Side-chain replacements in a nanobody against arsenate reductase ArsC

The target is ArsC, a bacterial enzyme that reduces arsenate to arsenite, and the binder is a 115-residue nanobody. Every structure here is computed, as is every effect on binding; nothing has been measured.

Target sequence: MPSLSDLFKNDTNIPKPIDSKHEKGSLEESIPSSGKKRVLFICTGNSVRSQMAEALLKSLGAEHFEAYSAGITPAGVHRLTKQVMGEIGISMEGHQSQHVNEYADMDFDYVIPLCEVAALSCPDFPGSPHRINWYIDDPIRVFGDDERKLMAFRITRNILKNKIHTFIQENS

Starting nanobody, numbered sequentially rather than by an antibody scheme: QVQLQESGGGLVQPGGSLRLSCAASGSTFSNLDFGWYRQPPGKQREWVATINFFGVIKYADSVKGRFAISRDNAKNTVYLQMNDLKPEDTAVYYCNAADDRKVSWGQGTQVTVSS

Backbone model:
């Protein structure tokens, strides 16, 4: 069976899209329309997993989705998150971490917790969003040297890329 | 399972200060994220501040510039310094501790800001 790293071996050879769909202005990506579905990703720190998921959905699913992320104990975007997302041509510039309560009054179509505490700690959002649980191990807590940590971030990114790709196909 | 005990609440006049403490036991303190939350009378519990295991801090807008969260890993204690207190800060204050799998709550300490 191919490992997760085998699933993405050729992703490092994908031409870097200078604009991950359209690096032009952000006007089309920011059109305030009820035609796009709003998706909130939540993890503990909003540093790694939910940031990757937000960025992936923004890059791959902008035609149909608006992506957001938050955390329970927000801690800023991790430098290795920026690094591994940059390896596949996705800039994390302008991404911030915020507490999930900053979004408590917002209407979402989907809420996707990425860990058990995120699932348990979600506020009751208006509009009864679809809940989808994607429990993914936190790579920030992997023990080892820098190379082992970097590999854990890459594996997490690749898992999320697959989940986002499938999500877009099934919910567009 | 971590156990949490808040202390330091009380009655204070507007403009005054209090320092809350949250003593933790029963688990590895340095690996946990901590938060302060409050429940005003008749309202839902609301977020005040968080400090993660690396020491990264975030505040709710309503307390920014007046409150300061800190942690002392040697004493297994989290603090909330509350300055320039206002009547709307009146609430039961709770600390919590979390990792990816579990969250634990203290019993709370009452803060009353009244003339």
């Amino acid at each position: 069976m191919p490992s997760l790293s085998d699933l993405f071996k050729n992703d490092t050879n994908i031409p870097k899209p200078i604009d991950s769909k359209h690096e032009k202005g952000s006007l089309e990506e920011s059109i305030p329309s009820s035609g796009k579905k709003r998706v909130l990703f939540i993890c503990t720190g909003n540093s790694v997993r939910s940031q990757m998921a937000e960025a992936l959905l923004k890059s791959l699913g902008a035609e149909h989705f608006e992506a957001y992320s938050a955390g329970i104990t927000p801690a800023g975007v991790h430098r290795l998150t920026k690094q591994v997302m940059g390896e596949i041509g996705i800039s994390m510039e302008g991404h911030q971490s915020q507490h999930v309560n900053e979004y408590a009054d917002m209407d979402f179509d989907y809420v996707i917790p990425l860990c058990e505490v995120a699932a348990l700690s979600c506020p009751d959002f208006p509009g009864s969003p679809h809940r989808i649980n994607w429990y993914i191990d936190d790579p920030i807590r992997v023990f080892g040297d820098d190379e082992r940590k970097l590999m854990a971030f890459r594996i997490t990114r690749n898992i999320l890329k697959n989940k986002i790709h499938t999500f877009i196909q099934e919910n567009s | 399972q971590v156990q949490l005990q808040e202390s330091g609440g009380g009655l204070v006049q507007p403009g005054g200060s209090l320092r809350l403490s949250c003593a933790a036991s029963g688990s590895t303190f340095s690996n946990l994220d901590f938060g302060w939350y409050r429940q005003p009378p008749g309202k839902q519990r609301e977020w005040v501040a968080t400090i993660n295991f690396f020491g990264v801090i975030k505040y709710a807008d309503s307390v920014k510039g007046r409150f300061a969260i800190s942690r002392d890993n040697a004493k297994n204690t989290v603090y909330l310094q509350m300055n320039d207190l206002k009547p709307e800060d009146t609430a039961v204050y709770y600390c919590n501790a979390a990792d990816d799998r579990k969250v634990s709550w203290g019993q709370g300490t009452q803060v009353t800001v009244s003339s």

The site combines target loops, carrying T44, I72 through A75, H99, C115 and D138, with helical residues such as R49, E116, V117, I140 and R141. At the start, the binder's CDR1 and CDR2 lie against the T73–A75 stretch and the I140/R141 pair, while CDR3 reaches T44, R49 and C115–V117. Binder framework residues Y37 and W47 meet the target's H99. Each variant is built on, and compared with, the best design so far, called the baseline.

1. K102→S replaces a CDR3 lysine that only grazes the target's V117. With serine in place, the binder is predicted to match the baseline. The serine makes the same marginal contact, so the long, charged side chain seems to contribute little. The lysine stays.

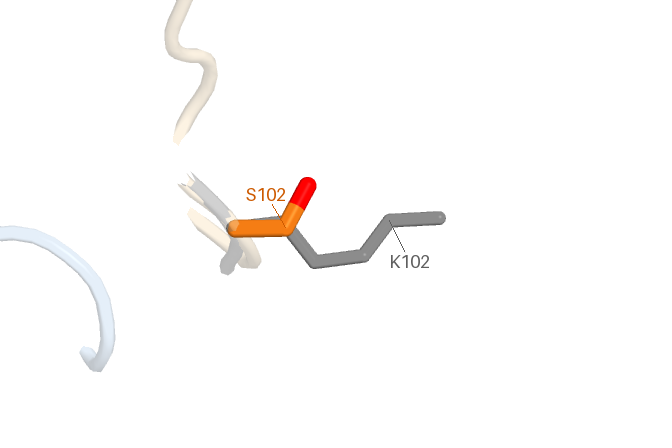
K102→S, with the old binder laid onto the new pose and no target residue near enough to draw; close-ups show old side chains in gray, new ones in orange and target residues in blue. Only one of the repeated predictions is pictured each time, with dashes for its possible hydrogen bonds; the text counts only contacts that most of the models share.

2. D33→L + K102→M pairs the same CDR3 position with a CDR1 aspartate that hydrogen-bonds to the target's T73 and rests against it. For predicted binding, the combination is severely detrimental and is dropped. No reliable binding geometry emerges. Leucine cannot make the aspartate's hydrogen bond, and position 102 has already tolerated serine, so I suspect position 33, although this variant does not separate the two.

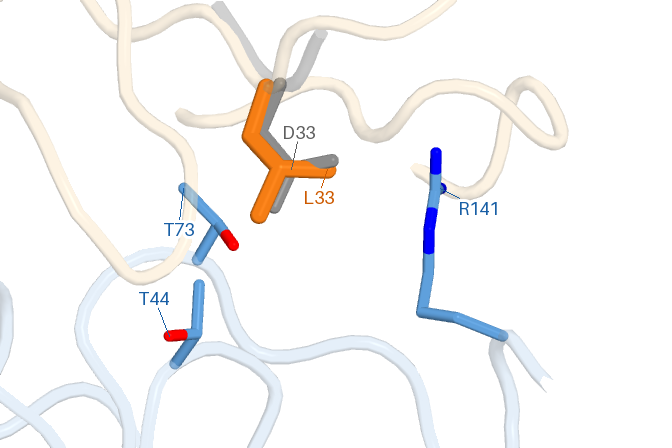
D33→L, shown with target T44, T73 and R141.

3. D33→N swaps that T73-bonded aspartate for its neutral amide. This amounts to a large predicted setback, and D33 stays. Asparagine keeps both the hydrogen bond and the packing, but the binder shifts: Y37 bonds to the backbone of target I72, and W47 and T50 lean on target P74. Those contacts do not explain the loss. Since both asparagine and leucine remove the negative charge, the carboxylate itself may matter at a site containing R49 and R141.

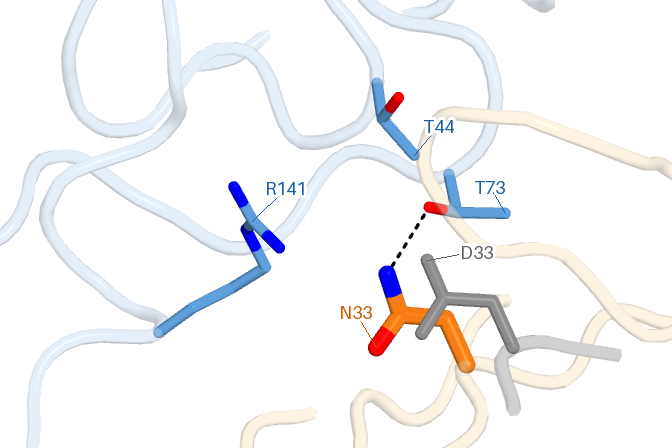
D33→N beside target T44, T73 and R141.

4. N52→R alters a CDR2 asparagine in light contact with the target's T73 and A75. The prediction flags a major loss of affinity, and the variant is set aside. It cannot be placed on the target with any confidence. Arginine is probably too long for a position so close to this loop, though without a dependable structure that remains a guess.

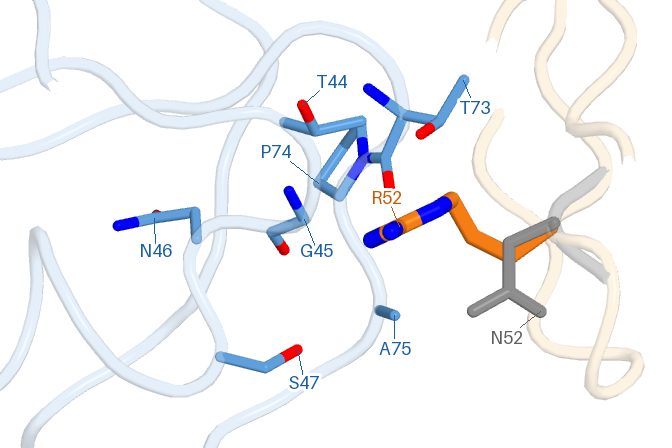
N52→R laid onto the earlier design's pose, near target T44, S47 and T73–A75.

5. N52→R + D100→F combines that arginine with the replacement of a CDR3 aspartate. D100 hydrogen-bonds to target T44, forms a salt bridge with R49, sits against C115 and pairs its backbone with those of E116 and V117, though it also lies near the like-charged D138. The variant is expected to lose much of its affinity and is not kept. Again the docking is uncertain. Phenylalanine cannot supply the polar side-chain interactions, but N52→R is damaging enough alone that the cost of D100→F cannot be read here.

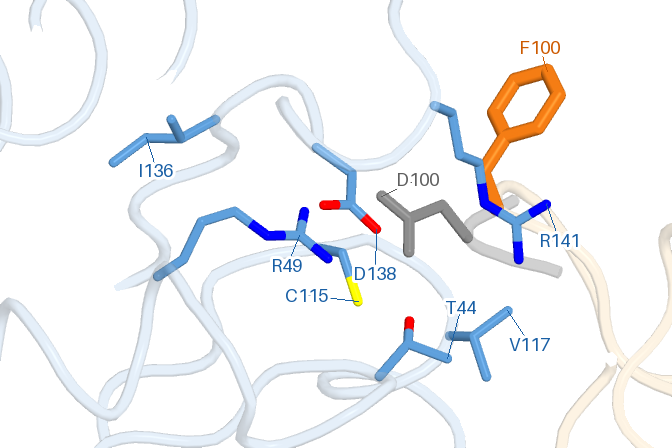
D100→F laid onto the earlier design's pose, among target residues including T44, R49, C115 and D138.

6. T28→I + N31→E changes two CDR1 residues: T28 has no persistent target contact, and N31 makes a backbone hydrogen bond to the target's R141. If these replacements were made, modelled binding would probably be about the same. The binder shifts, with E31 resting on target P2 and I28 brushing it, and the R141 bond disappears. A contact so near the target's N-terminus may be too mobile to add much. Neither replacement is retained.

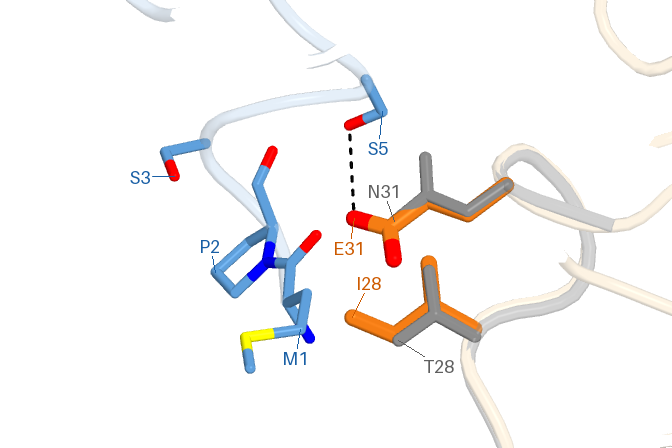
T28→I + N31→E near target M1, P2, S3 and S5, with the old binder laid onto the new pose.

7. F54→Y adds a hydroxyl to a CDR2 ring that lies against the target's I140. With tyrosine there, the binder outperforms the baseline in the prediction, and this becomes the new baseline. Y54 keeps the contact, and the neighboring F53, already against target R141, now reaches I140 too. No hydrogen bond appears for the hydroxyl, so the gain plausibly comes from the two rings covering the isoleucine more fully.

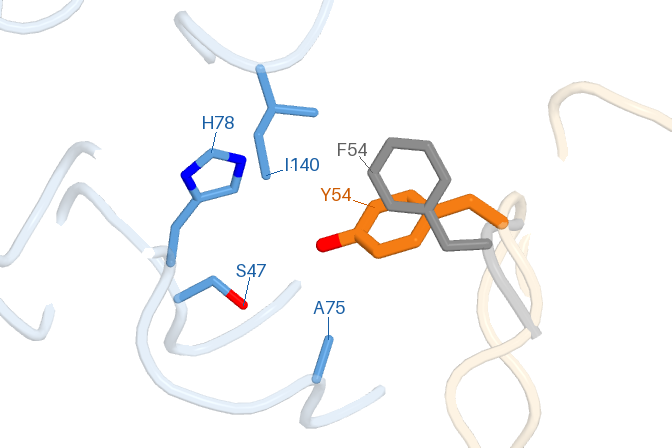
F54→Y with target S47, A75, H78 and I140.

8. K58→A trims a CDR2 lysine that leans on the target's P74. As far as computed binding goes, this is beneficial, and A58 joins Y54 in the baseline. Alanine still meets the proline. A methyl group is apparently enough for this small nonpolar surface, and the binder may be spared the cost of confining a flexible, charged chain.

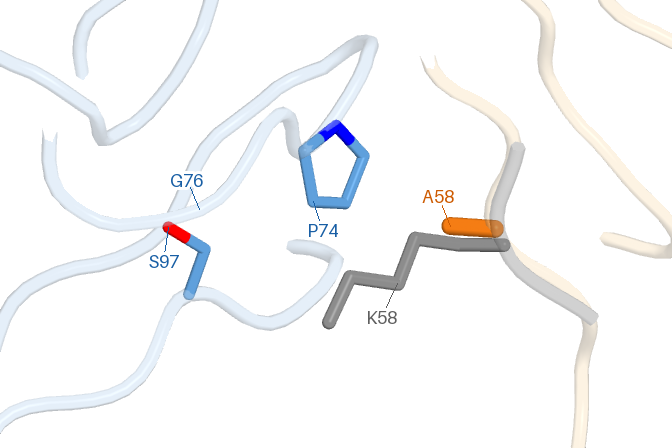
K58→A next to target P74, G76 and S97.

9. F34→S + V56→L replaces a CDR1 phenylalanine that just reaches target T73 and a CDR2 valine seated on A75. The predicted result is a severe setback, so both are discarded. L56 still meets A75, while S34 has no lasting contact. The binder moves, with Y37 bonding to the backbone of target I72, T50 bonding to and resting on P74, and A58 losing P74. Leucine may crowd the loop, or serine may weaken the nanobody's core, where position 34 usually points.

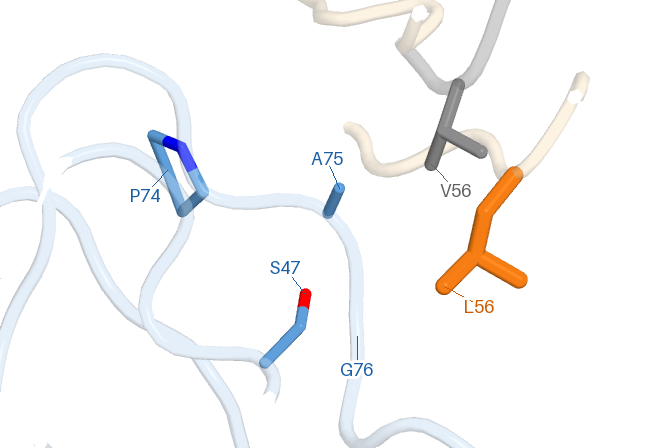
V56→L with target S47, P74, A75 and G76.

10. I57→T changes a CDR2 residue with no consistent target contact. The calculation suggests little effect on affinity, and I57 stays. Threonine makes no steady contact either. The binder does shift, bringing N52 against target A75 and letting binder R101 form a salt bridge with target E116, but these additions yield no net gain.

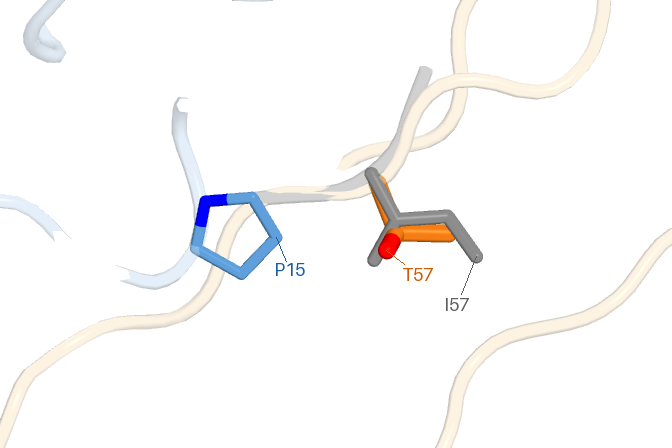
I57→T and target P15, with the old binder laid onto the new pose.

11. N52→G + V56→T alters two CDR2 residues facing the same target loop, the asparagine skimming T73 and A75 and the valine lying on A75. This variant is predicted to bind far more weakly and is rejected. It has no well-defined placement on the target. Glycine could loosen CDR2, and threonine puts a hydroxyl at a nonpolar contact; either might be responsible.

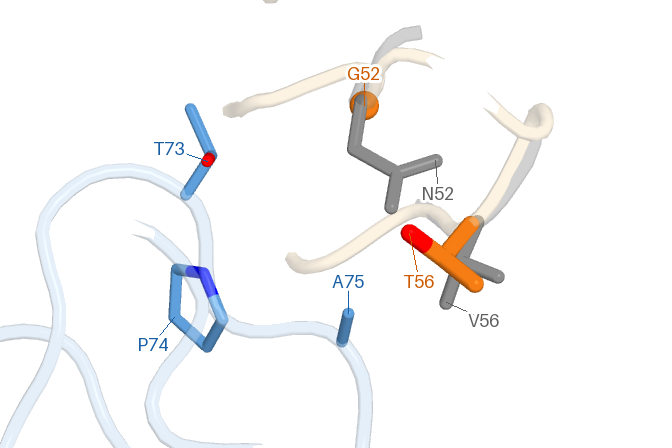
N52→G + V56→T laid onto the earlier design's pose, beside target T73, P74 and A75.

12. F53→D puts a carboxylate in place of the CDR2 ring that covers the target's I140 and R141. Were this replacement made, binding would be expected to suffer badly, so F53 stays. D53 does form a salt bridge with R141, and in the shifted complex binder V103 meets target V117. However, the ring's packing is gone, as is the backbone bond from binder N31 to R141. An exposed ion pair seems a poor exchange for that buried surface.

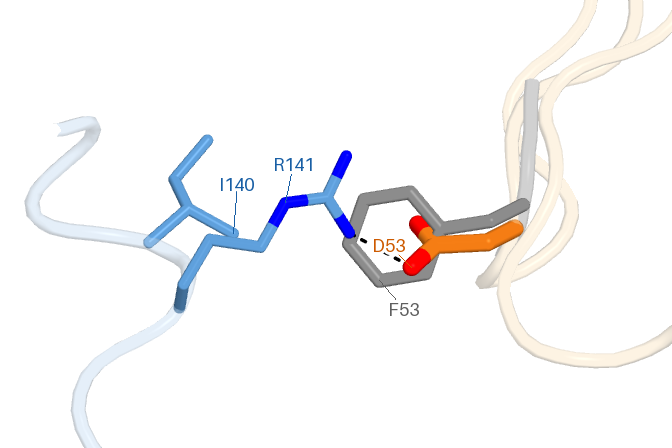
F53→D facing target I140 and R141.

13. N52→T tries a small, branched side chain at the asparagine bordering target T73 and A75. With threonine in place, the modelled binder falls far below the baseline, which is unchanged. T52 only brushes A75, and as the binder moves, D33 loses its hold on T73 and Y37 its hydrogen bond to target H99. Given the arginine and glycine variants too, N52 probably sets the local geometry that other contacts depend on.

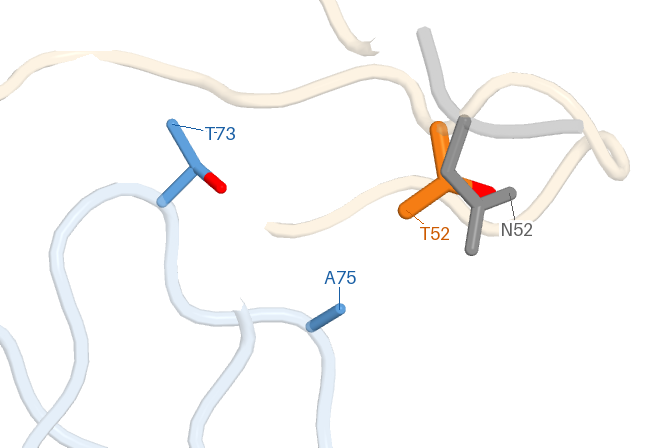
N52→T with target T73 and A75.

14. D99→N neutralizes a binder CDR3 aspartate at the fringes of target T44, V117 and R141. For predicted binding, this is neutral, and it is not carried forward. The binder shifts, yet asparagine keeps the same faint contacts. The very replacement that is so costly at position 33 is tolerated here, presumably because this carboxylate has no firm partner.

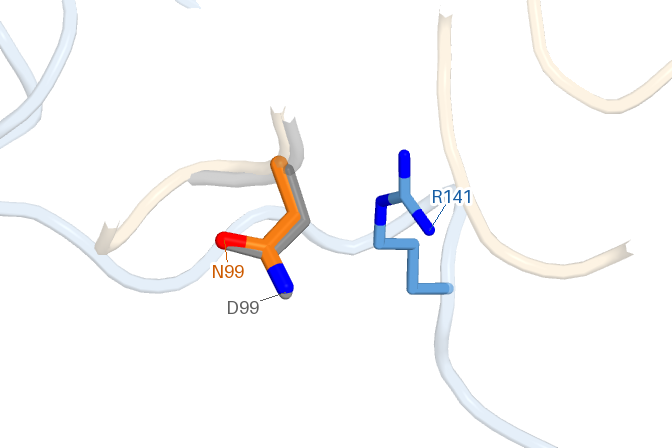
D99→N near target R141, with the old binder laid onto the new pose.

15. F53→N offers an uncharged polar side chain instead of the ring on target I140 and R141. The computed outcome is a large step backward, and phenylalanine is kept. N53 hardly reaches either residue, and a new contact between binder Y54 and target H78 does not compensate. With aspartate and asparagine both faring poorly, the likely common cause is the missing broad, nonpolar face.

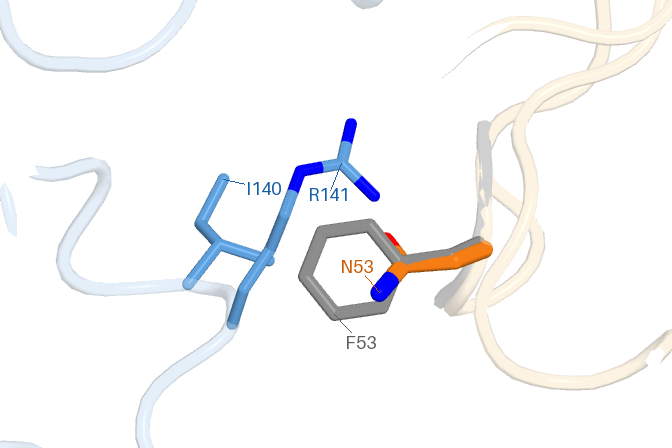
F53→N with target I140 and R141, the old binder laid onto the new pose.

16. F34→I exchanges the CDR1 ring that grazes target T73 for an aliphatic side chain. The model indicates essentially unchanged affinity, and F34 stays. The binder shifts, and I34 makes no regular target contact. The ring is evidently dispensable when another hydrophobic residue takes its place, though that does not tell us whether serine or V56→L is at fault in variant 9.

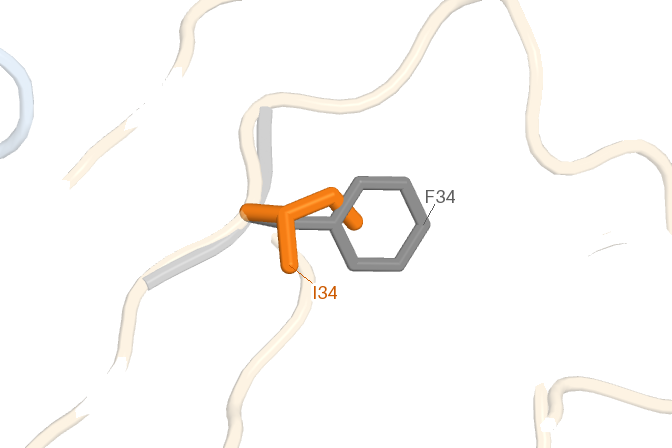
F34→I, with the old binder laid onto the new pose and no target residue close enough to draw.

17. A98→V + R101→Y changes two CDR3 residues: the alanine just reaches target V117, and the arginine skirts E116, V117, L120 and D137. The variant is predicted to gain affinity and becomes the baseline. The binder shifts, and V98 now nestles against both target I72 and V117, while Y101 stays in loose contact with E116, V117 and L120. Better filling of a hydrophobic gap by valine is an attractive explanation, but neither replacement is tested alone.

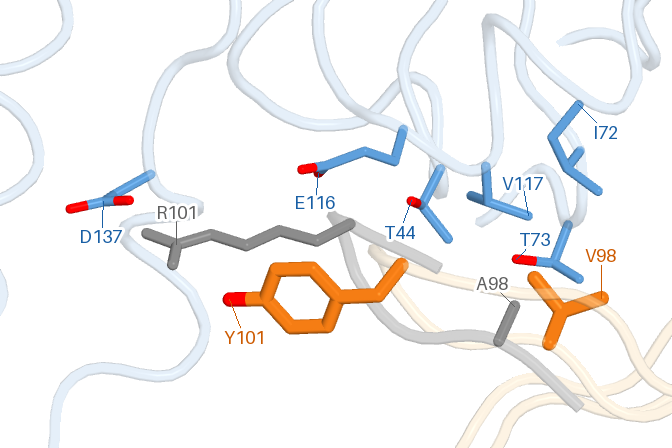
A98→V + R101→Y among target T44, I72, T73, E116, V117 and D137.

The best design overall carries F54→Y + K58→A + A98→V + R101→Y. It is predicted to bind far better than the starting nanobody, and its interface is modelled with confidence.

Final sequence: QVQLQESGGGLVQPGGSLRLSCAASGSTFSNLDFGWYRQPPGKQREWVATINFYGVIAYADSVKGRFAISRDNAKNTVYLQMNDLKPEDTAVYYCNAVDDYKVSWGQGTQVTVSS

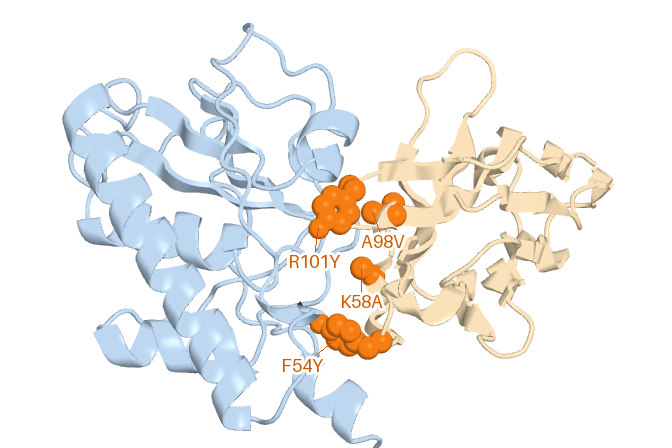
The whole final complex, with the target in pale blue, the binder in pale orange and side chains that differ from the start as orange spheres.

Against this target, the predictions favor preserving the polar contacts and refining the nonpolar packing around them. The binder's D33 should stay an aspartate against target T73, and N52 an asparagine, despite its slight direct contact. D100 is worth keeping for its network with target T44, R49 and C115–V117, although that rests on the structures rather than an isolated replacement. The same holds for binder N31 at R141, T50 at T73, and Y37 and W47 at H99.

For packing, the predictions favor phenylalanine at binder position 53 and tyrosine at 54 over the target's I140 and R141, and a small alanine at 58 against P74. Valine at 56 sits on A75, and valine at 98, accompanied by Y101, spans I72 and V117. Binder positions 28, 31, 57, 99 and 102 accept some change with no predicted benefit, as does 34 with isoleucine. The things to avoid are removing the charge at 33, disturbing 52, and trading the ring at 53 for a small polar side chain, even one that gains a salt bridge.